# Editing a nanobody against ribonuclease VapC

The target is the bacterial ribonuclease VapC: MKYLLDTVVVSEPARPAPDPRAIAWLAAQSPYDLAISALTVGEIQKGIALLPSGRRRTGLEAWLANDLPRQFTGRLLAVDEAVARAWGRLSAAEQRRGRPVPVIDGLLLGTAQVHDLALVTRNEAHFAGRGVPLVNPYSH

The starting nanobody, numbered sequentially rather than by an antibody scheme: QVQLVESGGGLVQPRGSLRLSCAASGFTLIFPIKSWYRQAPGKEREMVSTIDIIDGTTNYSDSVKGRFTISRDNAKNTVYLHMNSLKPEDTAVYYCNARAGDINPWGQGTQVTVSS

Predicted structure:
């Protein structure tokens, strides 16, 4: 495992008009190098629940329930005690620096720290300088 | 790396049928658009069919509508192209792709030859 994908990156292939740079980056990776957080599953579930009823929503529910977890078997990372402690330390440090981090983002950073992963995100500037290596597959 | 391996090609008589398979490895399940393309000698690669594996939405080129059917088996990580009423003009190397033909590595493909 090398990379922790954020919600935007893992969701990119399912968008109506995916960014080809992010798609190319994802397609080039070994499946064993990529991980997601349980928080990312939760964020995707929220997005699906906000969709109107229909074939697309039903298909996405089945995909999230069956296909995505199977693709990430052994690489779907829990928010456990180690991650929570890492989040608490990072959150306090960033607050003291006048740069408070939103809870979900801080938990994602804590997950990356515990598992020694780079965070793969479109929002590189938001996460920069917070103690986690970054990859932005949307940039050149 | 996403890898797609085409199989099931061969020599077939006109009006015959054939089923192509596209076996995938890597992160193909997070790439919901699956595609078949073909390339005849001296011609450009052209889209044949697409499927969105999330909601089952399909598209076909005009040259194959009503004769070809794209389908998927997500448990096997496999996409199929069911080809019926084959014509000599369908003779080509057939390629599958996990994206709608954007930036991809192409496989070796599978040869389909319809005798005249």
């Amino acid at each position: 495992m090398k990379y922790l994908l954020d919600t935007v990156v893992v969701s990119e292939p399912a968008r109506p008009a995916p960014d080809p740079r992010a798609i190319a980056w994802l397609a080039a990776q070994s499946p064993y190098d990529l991980a997601i957080s349980a928080l990312t599953v939760g964020e995707i579930q929220k997005g699906i629940a906000l969709l109107p009823s229909g074939r697309r929503r039903t298909g996405l529910e089945a995909w999230l329930a069956n296909d995505l977890p199977r693709q990430f078997t052994g690489r779907l990372l829990a928010v456990d005690e180690a991650v929570a402690r890492a989040w608490g330390r990072l959150s306090a440090a960033e607050q003291r620096r006048g740069r408070p981090v939103p809870v979900i983002d801080g938990l994602l950073l804590g997950t990356a720290q515990v598992h020694d992963l780079a965070l793969v995100t479109r929002n590189e500037a938001h996460f920069a300088g917070r103690g986690v290596p970054l990859v932005n597959p949307y940039s050149h | 790396q996403v890898q797609l391996v085409e199989s099931g090609g061969g020599l077939v008589q006109p009006r015959g049928s054939l089923r192509l398979s596209c076996a995938a490895s890597g992160f193909t399940l997070i790439f919901p658009i699956k595609s078949w393309y073909r390339q005849a000698p001296g011609k450009e690669r052209e889209m044949v069919s697409t499927i969105d594996i999330i909601d089952g939405t399909t598209n076909y080129s005009d040259s194959v509508k009503g004769r070809f059917t794209i389908s998927r088996d997500n448990a096997k990580n496999t996409v199929y192209l069911h080809m019926n009423s084959l014509k000599p003009e369908d003779t080509a190397v057939y390629y599958c792709n996990a994206r709608a033909g954007d930036i991809n590595p192409w496989g070796q493909g599978t040869q389909v030859t319809v005798s005249s």

All structures and binding effects described here are computed predictions, not measurements.

## Round 1: I30R and P32Y

With I30R and P32Y in CDR1, predicted affinity decreases sharply, so the starting design remains the reference.

The binder's Ile30 originally grazes a largely nonpolar target patch that includes Leu26, Leu68 and Phe72, while its Pro32 rests on target Pro13 and Ala14. The variant cannot be placed reliably, so its contacts are unknown. A charge at position 30 or a bulky ring at 32 may fit poorly.

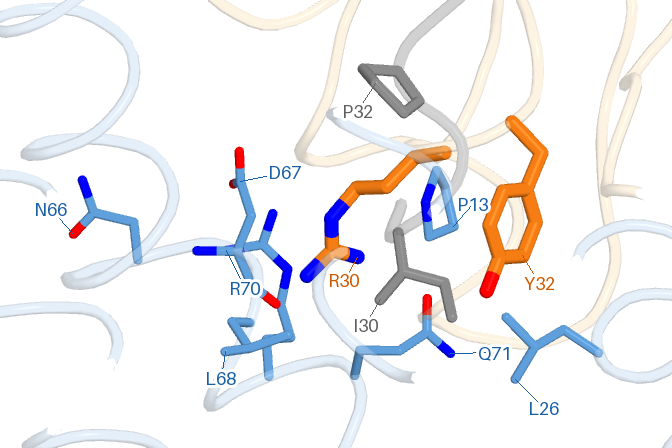
I30R and P32Y laid onto the earlier pose, with old side chains gray, new ones orange, and target residues, including Pro13, Leu26 and Gln71, blue. The close-ups each come from a single predicted structure, whose polar contacts are dashed; a bond that most other predictions lack is treated as absent in the text.

## Round 2: G26N, F27Y, T57E and R99L

The combination of G26N, F27Y, T57E and R99L underperforms the reference in silico and is dropped.

In the reference, binder Gly26 forms a backbone hydrogen bond to target Gln71, and binder Phe27 lies against target Pro31, Leu34, Gln71 and Phe72. The pose shifts, and neither replacement holds a lasting contact. Binder position 57 also loses its hydrogen bond to target Arg55, though the new Leu99 reaches target Pro18. A loosened CDR1 is a plausible cause.

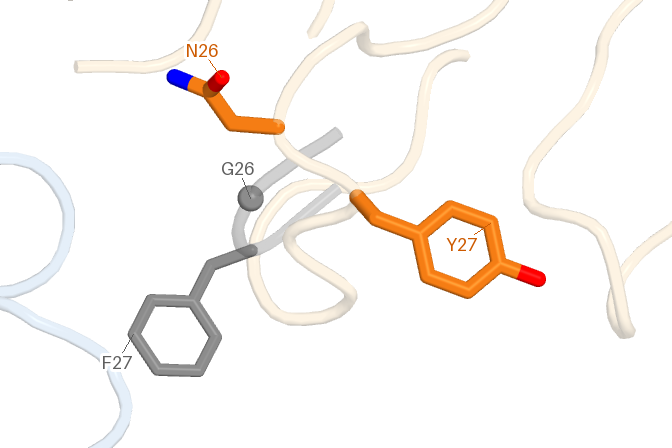
F27Y and G26N, with the old binder laid onto the new pose and no target residue near enough to draw.

## Round 3: G26M and I103V

Pairing G26M in CDR1 with I103V in CDR3 increases predicted affinity, and both edits enter the reference.

Binder Met26 gives up glycine's backbone bond to target Gln71 and leans on target Arg70, whose long side chain offers some nonpolar surface. Binder Val103 touches target Ala24 just as isoleucine does. Packing against target Gln71 passes from the binder's Phe27 to its Ile30. Neither edit can be credited separately.

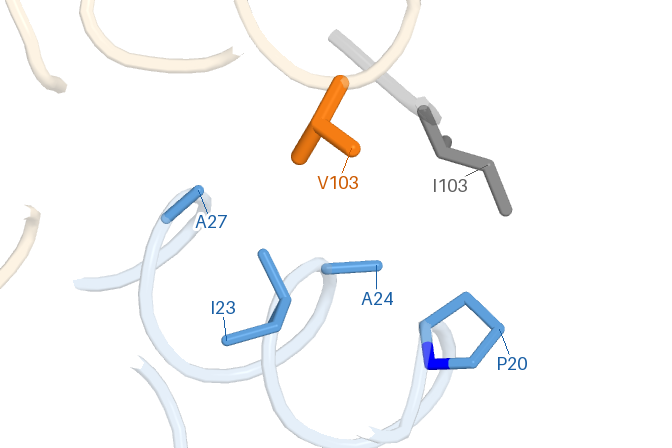
I103V beside target Pro20, Ile23, Ala24 and Ala27.

## Round 4: F27D and N104D

The variant carrying F27D and N104D is expected to be a weaker binder, and the reference stands.

Binder Asp27 keeps the contact with target Pro31 and the backbone bond to target Gln71, while position 104 loses a faint contact with target Ala27. The binder's Arg72 also comes near the target's like-charged Arg70. Aspartate is costly to pull out of water, which may count against it on this nonpolar surface.

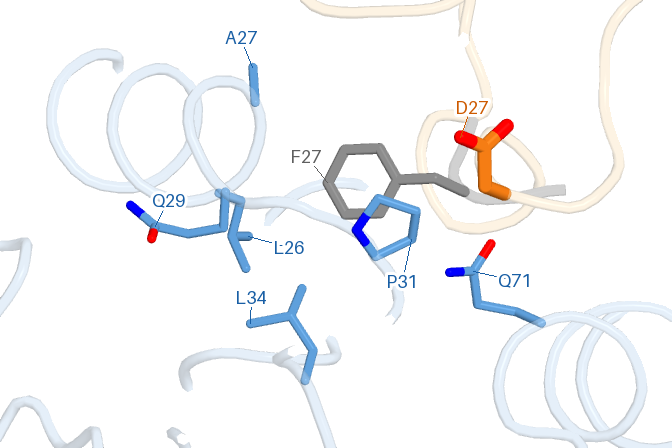
F27D among target Leu26, Pro31, Leu34 and Gln71.

## Round 5: T28S, L29S, I54E and D55Q

Together, T28S, L29S, I54E and D55Q are far inferior by the score, and none is kept.

In the reference, binder Ile54 nestles among target Ala14, Arg56, Gly59, Leu60 and Trp63, and binder Asp55 forms a salt bridge with that same arginine. The binder's Leu29 meets target Asp67, while its Thr28 only skims target Gln71. No dependable pose emerges for the variant. Losing hydrophobic side chains and a charge pair at once probably removes too much support.

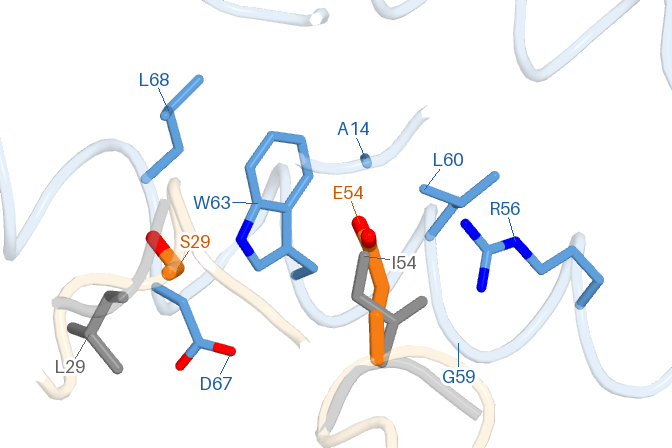
I54E and L29S laid onto the earlier pose, near target Arg56, Leu60, Trp63 and Asp67.

## Round 6: L29M

The single edit L29M outperforms the reference in silico and is carried forward.

Like leucine, binder Met29 sits against target Asp67 and hydrogen-bonds through its backbone to target Trp63 and Gln71. The gain appears in the binder's framework, where Asn74 bonds to target Asp67. Unbranched, flexible methionine may let the loop settle better, but its own contacts do not explain the result.

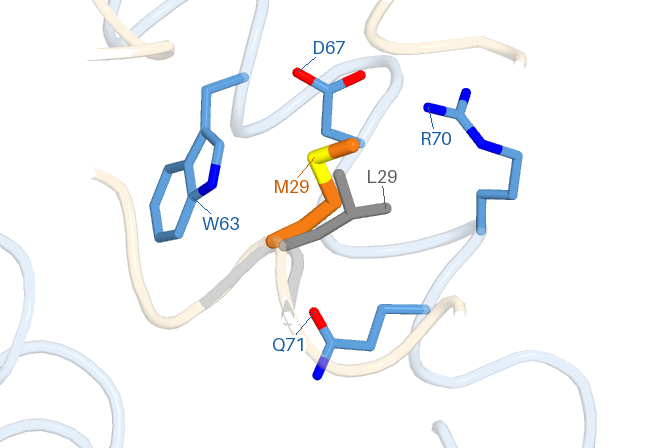
L29M with target Trp63, Asp67, Arg70 and Gln71.

## Round 7: I33Q and D55E

After I33Q and D55E, predicted affinity decreases steeply, leaving the reference unchanged.

Binder Glu55 preserves the salt bridge to target Arg56, and position 33 has no stable target contact before or after. Yet the nanobody moves: its Met29 loses the backbone bonds to target Trp63 and Gln71, and its Phe31 leaves target Pro13. Binder Ile33 may support the shape of CDR1, although the pair of edits cannot establish that.

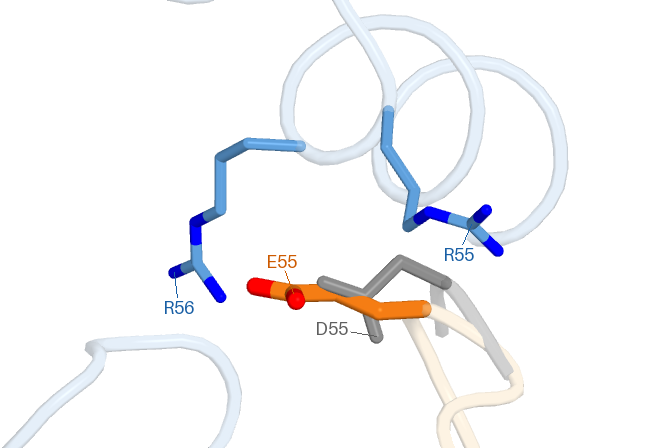
D55E next to target Arg55 and Arg56.

## Round 8: I54W

With I54W alone, the nanobody is expected to bind more weakly, so isoleucine stays.

Binder Ile54 fits against target Arg56, Gly59, Leu60 and Trp63. Of these, tryptophan retains only Trp63, while adding target Ala14. Nearby, binder Asp52 loses its salt bridge to target Arg56. The large ring seems to fit this helical surface less closely, showing that more hydrophobic bulk need not mean better packing.

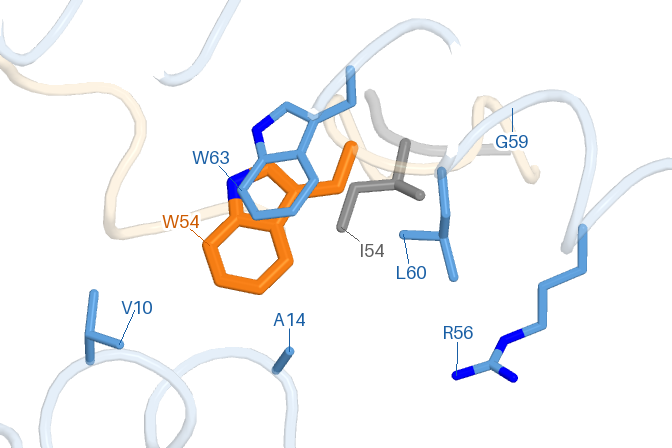
I54W with target Ala14, Arg56, Gly59, Leu60 and Trp63.

## Round 9: M26G, F27M, P32R and D55E

The set M26G, F27M, P32R and D55E is superior by the score and becomes the reference.

In a shifted pose, the binder's restored Gly26 regains its backbone bond to target Gln71. Binder Met27 spreads across target Leu26, Pro31, Leu34 and Gln71, where phenylalanine in the preceding reference packs only against Pro31. Binder Met29 leaves target Trp63 and Asp67 for the hydrophobic Val10, Leu26 and Phe72.

Binder Arg32 trades proline's packing for a hydrogen bond to the backbone of target Arg15. It lies near the positive target Arg56, but binder Glu55 keeps a salt bridge there and may offset the repulsion. Better burial of the methionines could explain the gain, though no edit is isolated. D55E has now appeared in both a losing and a winning set.

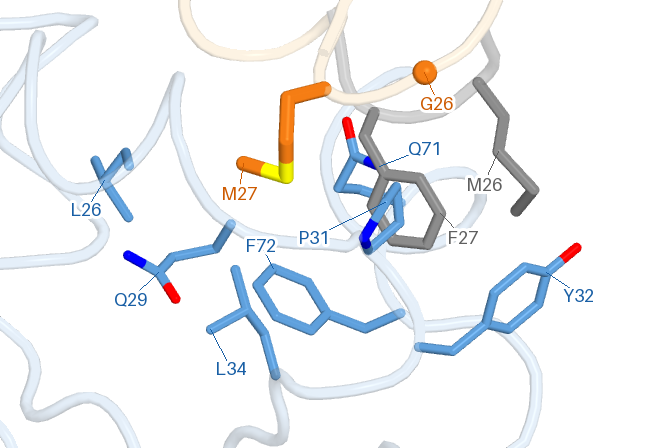
F27M and M26G with target Leu26, Pro31, Leu34, Gln71 and Phe72.

## Round 10: I30L, I54V, T57K and V103T

A variant with I30L, I54V, T57K and V103T underperforms badly in silico and is set aside.

As the pose changes, binder residue 30 moves from target Leu26 and Ala27 toward Trp63, Asp67, Leu68 and Gln71. The binder's shorter Val54 no longer reaches target Ala14 or Trp63, its Thr103 loses valine's hold on target Ala27, and its Lys57 finds no steady partner. Several of these changes could contribute.

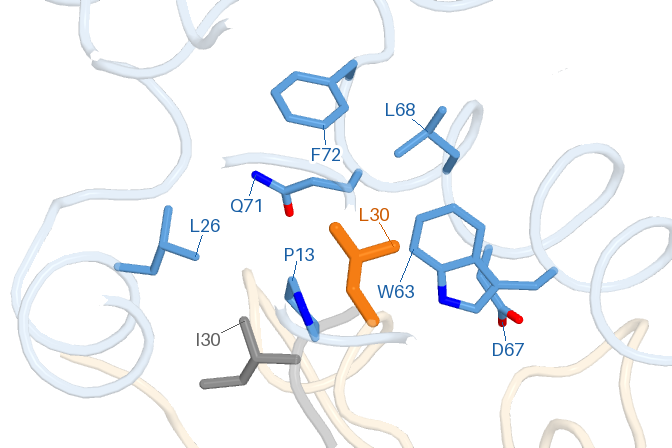
I30L amid target Pro13, Leu26, Trp63, Leu68 and Gln71.

## Round 11: I30L

On its own, I30L decreases predicted affinity, and the reference keeps Ile30.

Leucine again turns toward target Trp63 and its neighbors. The binder's Gly26 and Thr28 lose their backbone bonds to target Gln71, and its Met29 leaves target Val10. Moving a side-chain branch thus appears to disturb the whole loop, even as leucine gains contacts. The larger drop in round 10 suggests that the other edits there add a cost.

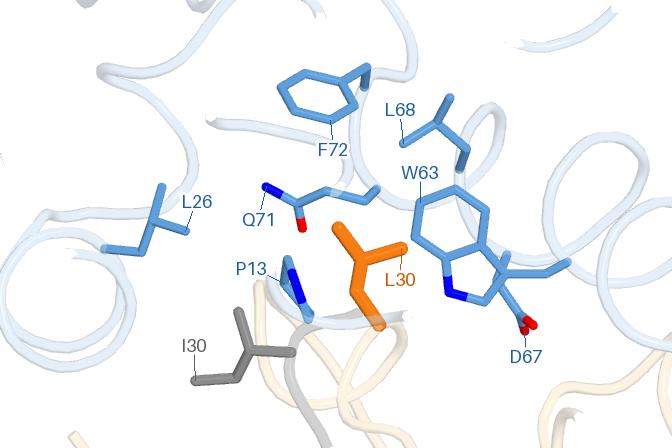
I30L with target Pro13, Leu26, Trp63, Asp67 and Gln71.

## Round 12: M27F and E55D

The reversions M27F and E55D give what is expected to be a much weaker binder, and neither is adopted.

Binder Phe27 covers the same target residues as methionine, plus Phe72, but binder Met29 loses target Leu26 and its backbone bond to Gln71. Binder Asp55 makes a backbone bond to target Arg55 in place of the salt bridge to Arg56. In this pose, the rigid ring may displace its neighbor, and the shorter acid may lack reach.

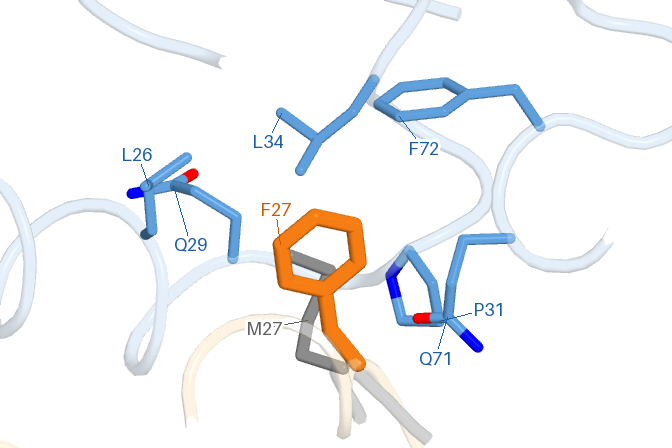
M27F against target Leu26, Pro31, Leu34, Gln71 and Phe72.

## Round 13: G26Q and M27K

G26Q with M27K is markedly inferior by the score, so the reference holds.

Binder Gln26 loses the backbone bond to target Gln71, and binder Lys27 merely brushes target Pro31 and Gln71. The binder's Met29 also comes away from target Val10, Leu26 and Phe72. Lysine is flexible like methionine, but its charged tip probably suits this patch poorly.

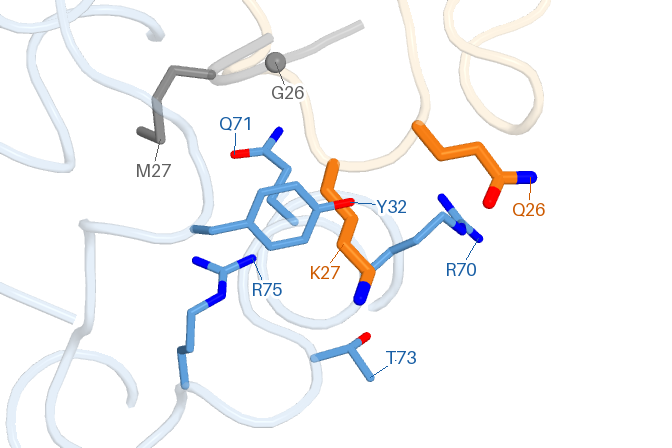
M27K and G26Q near target Tyr32, Arg70 and Gln71, with the old binder laid onto the new pose.

## Round 14: I53G and V103A

Introducing I53G and V103A decreases predicted affinity greatly, and both are discarded.

Binder Ile53 has only a glancing contact with target Gly59, which glycine loses, and binder Ala103 meets target Ala27 more lightly than valine does. The salt bridge from binder Glu55 to target Arg56 also disappears. Glycine may make CDR2 too flexible, though its effect cannot be separated from the lost packing in CDR3.

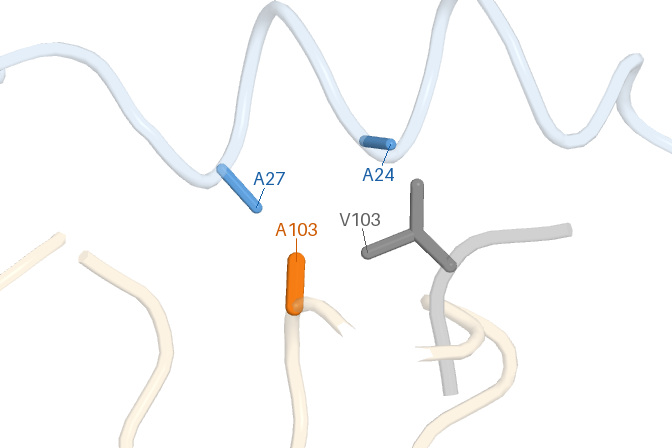
V103A beside target Ala24 and Ala27, with the old binder laid onto the new pose.

## Round 15: G26I

The lone edit G26I underperforms in silico by a wide margin and is not retained.

Binder Ile26 forfeits the backbone bond to target Gln71 without gaining a stable contact. Binder Met27 slips from target Leu26 and Leu34 toward Arg70. This loop arrangement may need glycine's small size or backbone freedom. Methionine is accepted at position 26 in round 3, so the preference probably depends on the side chain and its neighbors.

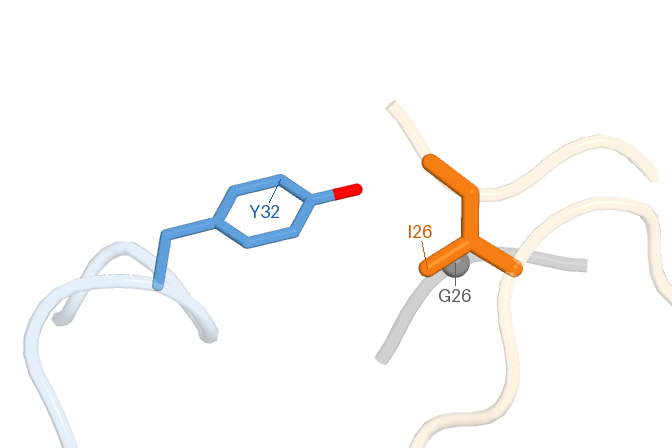
G26I near target Tyr32, with the old binder laid onto the new pose.

## The resulting design

The best design is the reference from round 9, which differs from the start by F27M, L29M, P32R, D55E and I103V. It is expected to be a much stronger binder, and its interface is modelled with confidence.

Its sequence: QVQLVESGGGLVQPRGSLRLSCAASGMTMIFRIKSWYRQAPGKEREMVSTIDIIEGTTNYSDSVKGRFTISRDNAKNTVYLHMNSLKPEDTAVYYCNARAGDVNPWGQGTQVTVSS

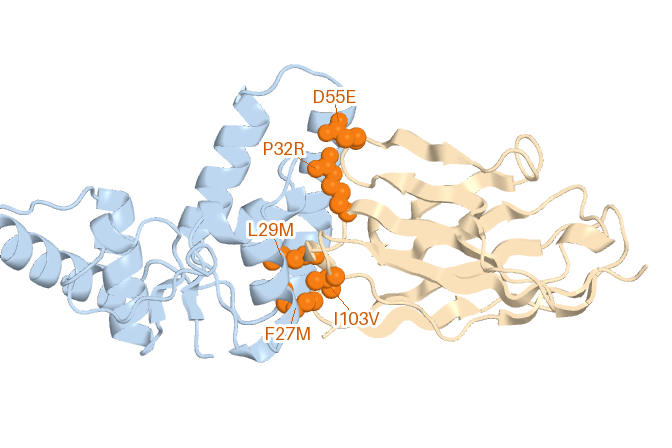
The whole final complex, with the target pale blue, the binder pale orange, and side chains that differ from the start as orange spheres.

## What VapC wants from a binder

The predictions favor a hydrophobic CDR1, with flexible methionines at 27 and 29 and isoleucine at 30 covering the surface around target Leu26. The backbones of binder Gly26, Thr28 and Met29 bond to target Gln71, while binder Arg32 reaches the backbone of target Arg15.

In CDR2, they favor a medium-sized hydrophobe, Ile54, against target Leu60 and Trp63, and an acid at 55 paired with target Arg56, which is glutamate in the final pose. Binder Val103 covers target Ala27, and framework residues add contacts around target Asp67 and Arg70.

Within the binder, single edits argue against isoleucine at 26, leucine at 30 and tryptophan at 54. Combined edits suggest, less firmly, avoiding charges at 27, 30 and 54, and preserving Ile33 and Ile53, which hardly meet the target but may hold the loops in shape.